# Mutating a nanobody against an AsnC family regulator

The nanobody in this study covered a surface of a Loktanella AsnC family transcriptional regulator made of a helical stretch, the loop after it and neighboring strands. Acidic side chains sat there among hydrophobic and aromatic ones.

The target sequence, possibly a single domain of the protein: MTTCVFVQIRCTPGTTYDVADAIALREIHSELYSTSGDFDLLMKAYVPTDRDVGHFINESVAGIKGIERTLTTLTFKAF

The starting nanobody: DVQLVESGGGLVQPGGSLRLSCAASESNFRYLTMAWYRQGPGEQRELVAVITFRDKIRYADSVKGRFTISRDNAKNMVYLLMSNLRPEDTAVYYCNRGRNYPWGQGTQVTVSS

Here is the predicted structure of the unmutated complex.
Amino acid sequence: MTTCVFVQIRCTPGTTYDVADAIALREIHSELYSTSGDFDLLMKAYVPTDRDVGHFINESVAGIKGIERTLTTLTFKAF
Amino acid sequence: DVQLVESGGGLVQPGGSLRLSCAASESNFRYLTMAWYRQGPGEQRELVAVITFRDKIRYADSVKGRFTISRDNAKNMVYLLMSNLRPEDTAVYYCNRGRNYPWGQGTQVTVSS
């Protein structure tokens, strides 16, 4: 059982693709996009329902150089 | 919807080689991270190899030096070249674009003497 979340990731300038590679090699995401605006990447990920979402995401990206900030958006219902 | 079709499996003797293929129908394939997984009898599915859109690669320790992942963006293909095969490599092999993405049927690899 998993729940779908979206994570926006702000990266240190010049590191966005390195961050994207690190996320991909860890198999965290189901989808990953580069984006405009205040954030550089948008990640769609599935979090096990028996895990704390914030803790899971923080652990998943721990140690990746270049992440300045994340913003996790929970989802409740798909229409 | 992405449809992934694995092929190239078969019966092979220990020490032999196989090349697995994964055909993707996704038009933005060159921007995807692709991976091979395998599931042996009574085992959980495990990662074999990952290749990112920038061609960064990671292998499971059990296959390093024996397996090679590659991609052909012009043909929307991912390959797994398996060399020096061992009986413990026997499994159904799956390609995927992410652990939580829907799985295909896979292709059976059997290594036995």

Numbering is sequential along each chain, with no antibody scheme, and residues belong to the binder unless marked as the target's. At the start, CDR2 lay along the target's helix from Y17 to L25, framework residues Y37 and L47 met target E27, and CDR3 reached target Y46. Each trial was built on the working design, the best so far, and compared with it.

All structures and outcomes here are a model's predictions, plausible but never verified by measurement.

## Trial 1: T33M

T33M was evaluated for its effect on binding, and the prediction was favorable. In CDR1, threonine had touched only target A24, whereas methionine kept that contact and also reached target H29. Elsewhere, K56 settled against target L25 and N100 against target S30. The longer, flexible side chain probably filled space that threonine left open. T33M entered the working design.

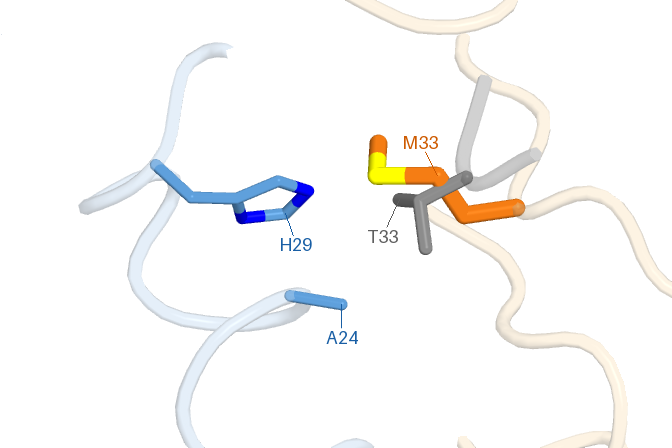
T33M beside target A24 and H29, with the old side chain in gray, the new one in orange and target residues in blue. Here and below, any dashes link polar atoms that lie close in one sampled model; the text counts only contacts that most of the models share.

## Trial 2: R58F

With R58F, the complex was predicted to form far less readily. R58, in CDR2, had rested against target L25 and hydrogen bonded to its backbone. The model could not place the mutant reliably, so its contacts are unknown, but phenylalanine has no side-chain donor to supply that bond. R58 stayed.

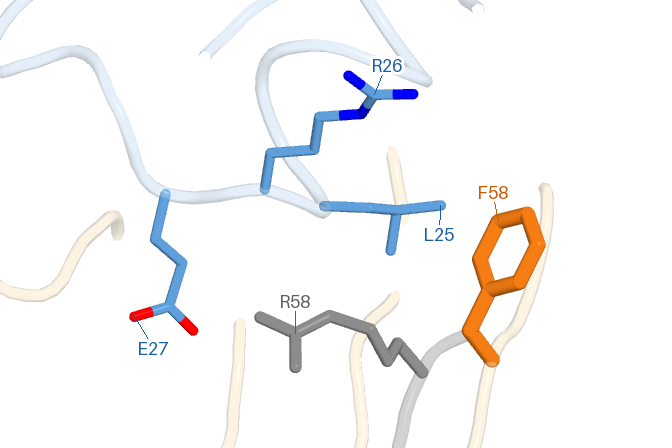
R58F with target L25, R26 and E27.

## Trial 3: R58Y

The binder with R58Y was predicted to fall far short of the working design, again without a trustworthy pose. Tyrosine can donate a hydrogen bond, yet it did not stand in for arginine at target L25. The two aromatic substitutions suggest that this site depended on arginine's flexible reach or positive charge, and R58 was retained.

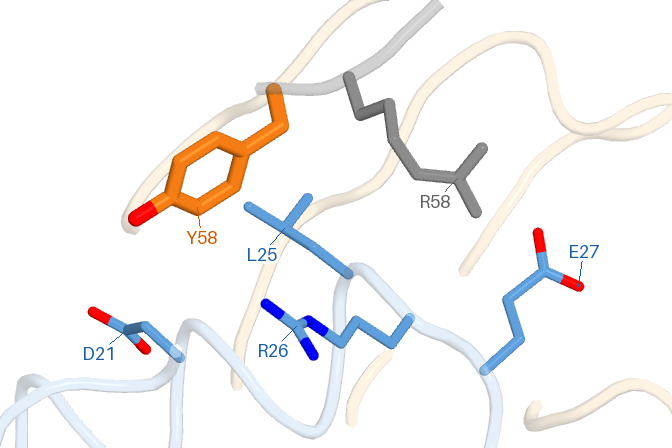
R58Y with target D21, L25, R26 and E27.

## Trial 4: T52Y

For T52Y, the computed verdict was strongly unfavorable. T52, in CDR2, had hydrogen bonded to target D21 while nestling against it and target L25. No dependable arrangement emerged for the mutant. A large ring probably could not fit where a small side chain had sat so close to the helix, and the mutation was dropped.

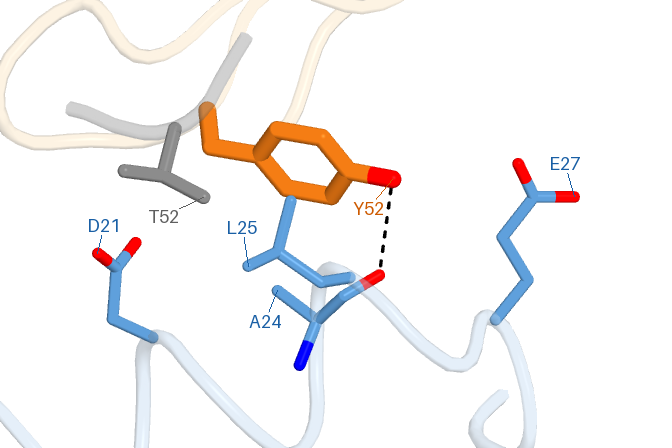
T52Y with target D21, A24, L25 and E27.

## Trial 5: K56N

After K56N, the complex was expected to form more readily. This CDR2 lysine had leaned on target D21 and L25 without forming a salt bridge. Asparagine kept the L25 contact and hydrogen bonded to D21, so a short amide seemed to serve this acid better than a long cation.

The neighbors adjusted too. F53 gained contact with target D21, and R58 bonded to the backbone of target R26. R54 lost its salt bridge to target D21 and its bond to the backbone of target Y17, but its own backbone now bonded to D21. K56N was carried forward.

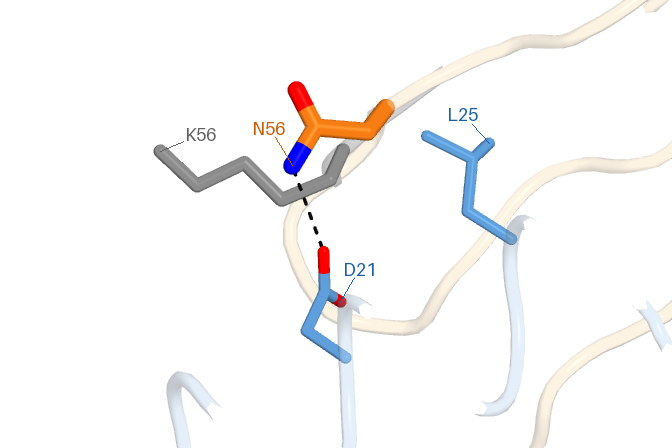
K56N with target D21 and L25.

## Trial 6: R99I

The R99I binder underperformed the working design in the prediction. R99, in CDR3, had lain against target E27 and formed a salt bridge with it, while isoleucine only grazed that residue. Hydrogen bonds from R58 to the target R26 backbone and from N100 to target E31 also disappeared. A branched hydrocarbon was probably a poor neighbor for the acid, so R99 stayed.

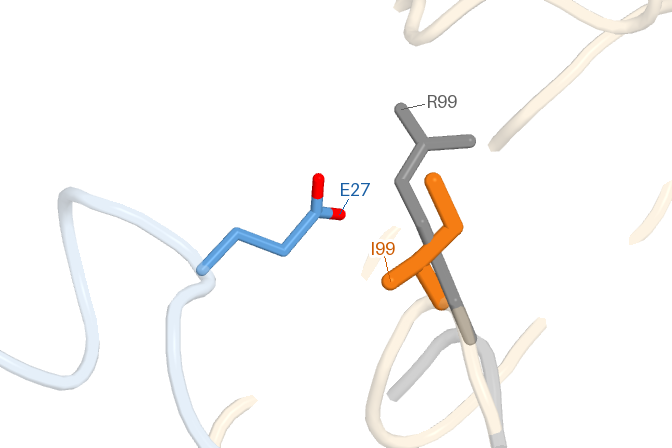
R99I near target E27, with the old binder laid onto the new pose.

## Trial 7: N100F

The predicted effect of N100F on binding was favorable. In CDR3, asparagine had touched target S30 and hydrogen bonded to target E31 and Y46. Phenylalanine gave up those bonds and lay against target H29, S30 and Y46. Y101 gained a bond to the target S30 backbone, while R99 no longer pressed against target E27. Covering a patch with two aromatic residues apparently outweighed the polar contacts lost. N100F was kept.

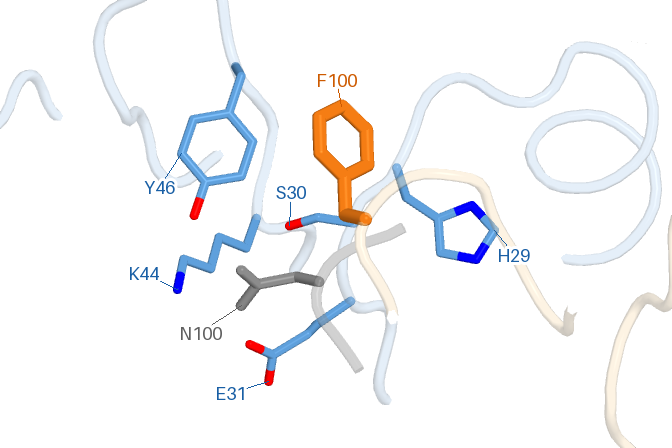
N100F with target H29, S30, E31, K44 and Y46.

## Trial 8: Y31L+F100L

With Y31L+F100L, the modelled complex formed much less readily. Y31, in CDR1, had only brushed target Y17, and leucine there made no lasting contact. L100 still touched target S30 and Y46 but missed H29, and the R54 backbone lost its bond to target D21. Poorer coverage at position 100 is a plausible cause, although the two mutations were not tested separately. Neither was kept.

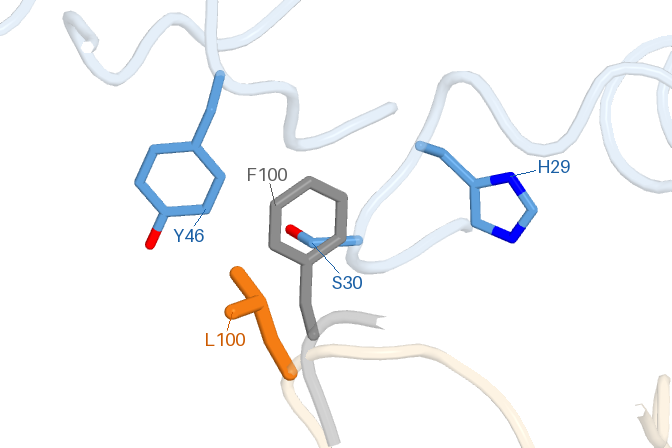
F100L with target H29, S30 and Y46.

## Trial 9: V50L

The binder with V50L was predicted to outbind the working design. At this stage the CDR2 valine touched only target L25, whereas leucine spanned L25 and E27. R58 gave up its packing against target L25 and formed a salt bridge with target E27. The extra carbon may have filled a gap and steered the arginine toward the acid. V50L joined the working design.

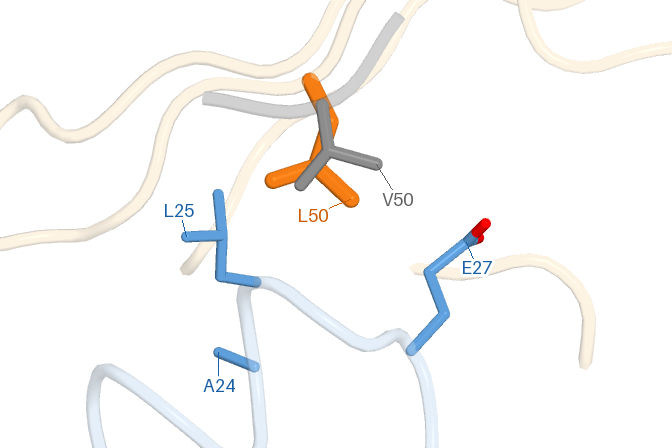
V50L with target A24, L25 and E27.

## Trial 10: I57W+F100I

I57W+F100I received an unfavorable prediction. Position 57, in CDR2, stayed at the fringe of target L25 with either side chain. I100 kept only target S30, losing H29 and Y46, and R99 lost a bond to the target E27 backbone. As in trial 8, removing the ring shrank the contact patch, but a cost from the accompanying mutation could not be excluded. The pair was discarded.

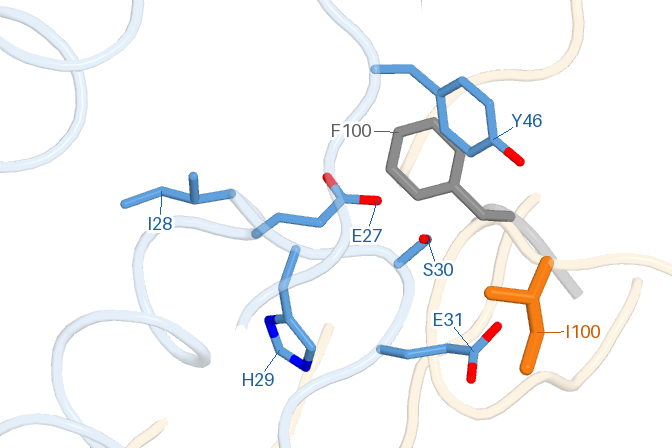
F100I with target E27, I28, H29, S30, E31 and Y46.

## Trial 11: T52P

T52P was expected to make the complex form far less readily. Threonine had been bonded to target D21 and tucked against D21, A24 and L25, and the mutant could not be positioned with any certainty. Proline lacks the hydroxyl and constrains the backbone. Taken with T52Y, this suggested a need for a compact hydrogen-bond donor, and T52 remained.

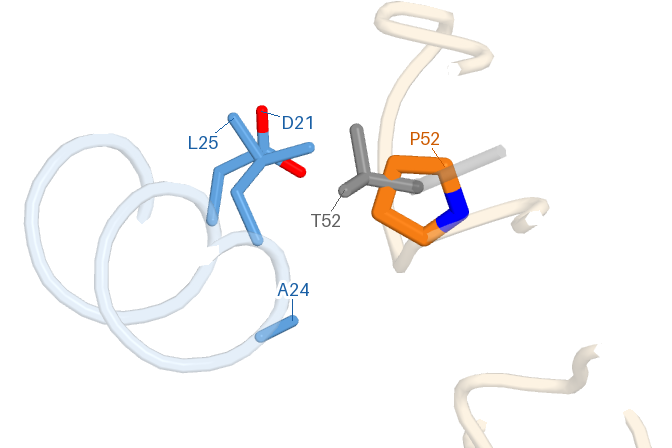
T52P with target D21, A24 and L25.

## Trial 12: Y101S

The Y101S binder roughly matched the working design in predicted binding. This CDR3 tyrosine by now only skimmed target S30 and E31, and serine made no persistent contact. The R99 salt bridge to target E27 was lost as well, suggesting that neither it nor the ring contributed much here. The working design was unchanged.

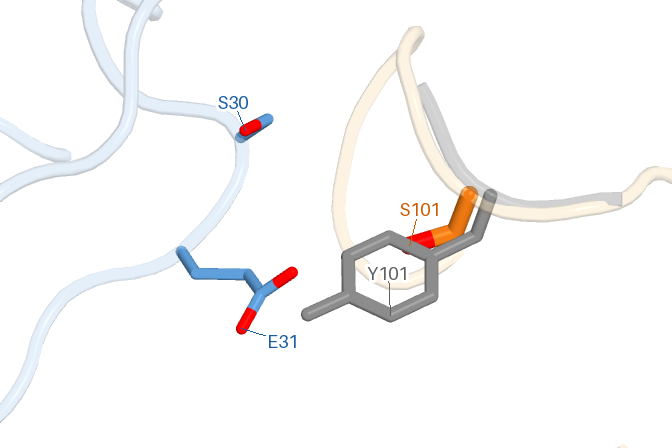
Y101S with target S30 and E31.

## Trial 13: R54M+Y101R

For R54M+Y101R, the computed call was favorable. In CDR2, M54 gave up arginine's salt bridge to target D18 but kept both the packing and the backbone hydrogen bond with target D21. R101 bonded to the target S30 backbone, which tyrosine had hardly touched. R99 lost its salt bridge and hydrogen bond to target E27. Those charge pairs appeared dispensable in this setting, though neither mutation could be credited alone. Both were carried forward.

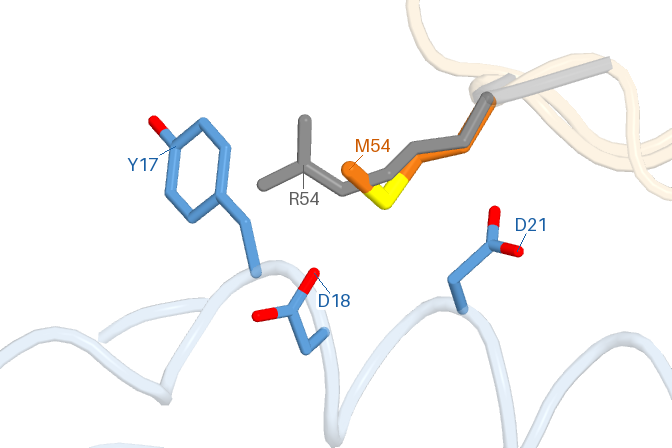
R54M with target Y17, D18 and D21.

## Trial 14: M54R+R101E

With M54R+R101E, the complex was predicted to form much less readily. R54 recovered its salt bridge to target D18 and touched target Y17, but E101 lost the bond to target S30 and found no stable partner. Y37 and R99 gained contacts with target E27. F100 shifted from target H29 and Y46 toward E31, and M33 also left H29.

Arginine at 54 had been tolerated in earlier working designs, so suspicion fell on glutamate, whose charge may have been repelled by target E31. The pair was not adopted.

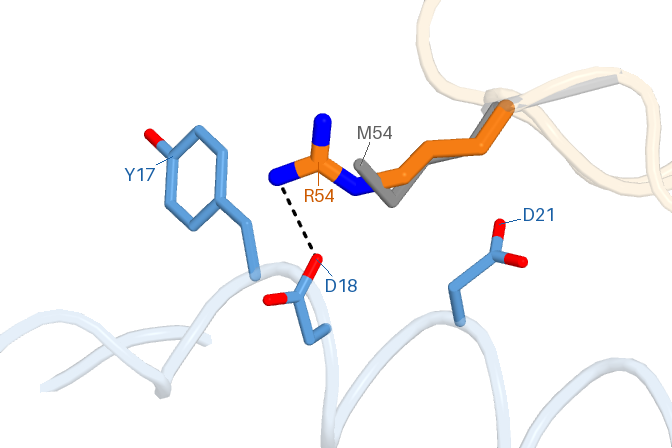
M54R with target Y17, D18 and D21.

## Trial 15: F53L

The F53L binder was predicted to underperform the working design. In CDR2, phenylalanine had covered target Y17, A20 and D21, with its backbone bonded to D21, whereas leucine scarcely reached D21. Binder L32 gained contacts with target A20, A24 and L32, but T52 lost target A24 and R101 lost its bond to target S30. The broad ring probably helped seat the loop on the helix, so F53 stayed.

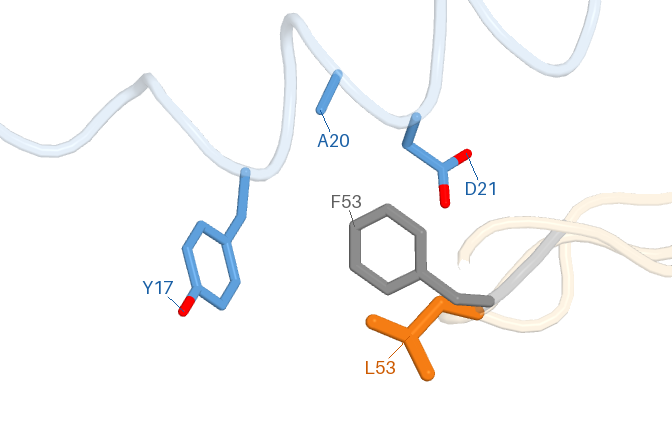
F53L with target Y17, A20 and D21.

## Trial 16: R99G+R101L

The prediction for R99G+R101L was strongly unfavorable. R99 had been only marginally in contact with target E27, while R101 had bonded to the target S30 backbone. The mutant yielded no credible pose to inspect. Losing two positive charges near target acids, or loosening CDR3 with glycine, might explain the result. Neither mutation was kept.

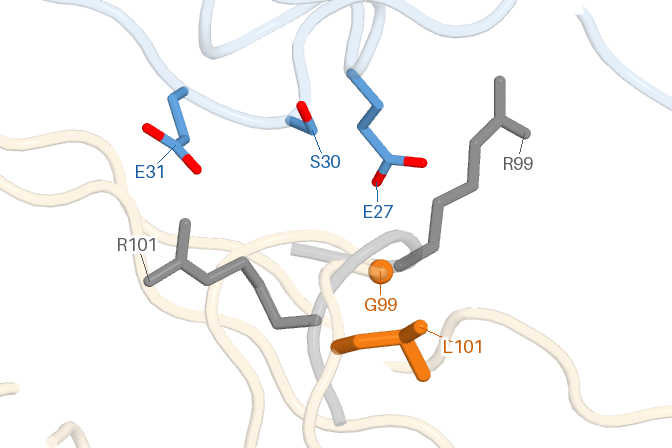
R99G+R101L with target E27, S30 and E31.

## The final design and what the target wants

The best design was the one from trial 13, carrying T33M+V50L+R54M+K56N+N100F+Y101R. Its predicted binding was far better than that of the starting nanobody, and its interface was modelled with confidence.

Its sequence: DVQLVESGGGLVQPGGSLRLSCAASESNFRYLMMAWYRQGPGEQRELVALITFMDNIRYADSVKGRFTISRDNAKNMVYLLMSNLRPEDTAVYYCNRGRFRPWGQGTQVTVSS

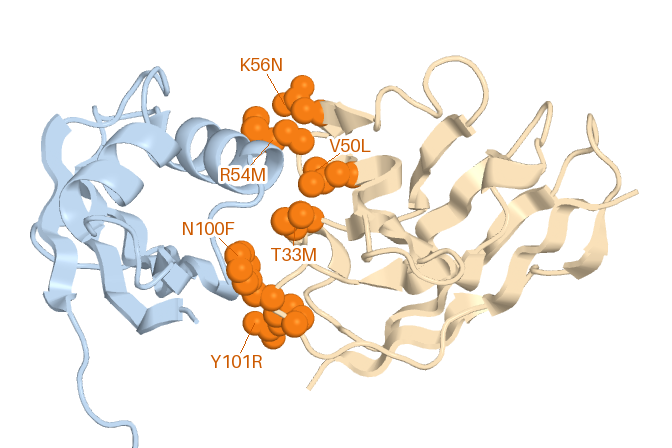
The whole final complex, with the target in pale blue, the binder in pale orange and side chains that differ from the start as orange spheres.

Along the target's helix, the predictions favor hydrogen bonds to D21 surrounded by close packing. That means a small hydroxyl at binder position 52, an aromatic ring at 53 and a short amide at 56, with the backbones of 53 and 54 bonding to the same acid. Methionine can serve at 54 without a salt bridge to target D18.

Around the target's loop, they favor longer hydrophobic side chains: M33 against target A24 and H29, and L50 against target L25 and E27. R58 links the target L25 backbone to E27, which framework Y37 and L47 also engage. Toward the strands, they favor F100 across target H29, S30 and Y46, and, less certainly, R101 at the target S30 backbone.

The predictions argue against tyrosine or proline at 52, phenylalanine or tyrosine at 58, leucine at 53 and isoleucine at 99. On the weaker evidence of paired mutations, they also disfavor an aliphatic side chain at 100, an acid at 101 and removing both CDR3 arginines at 99 and 101.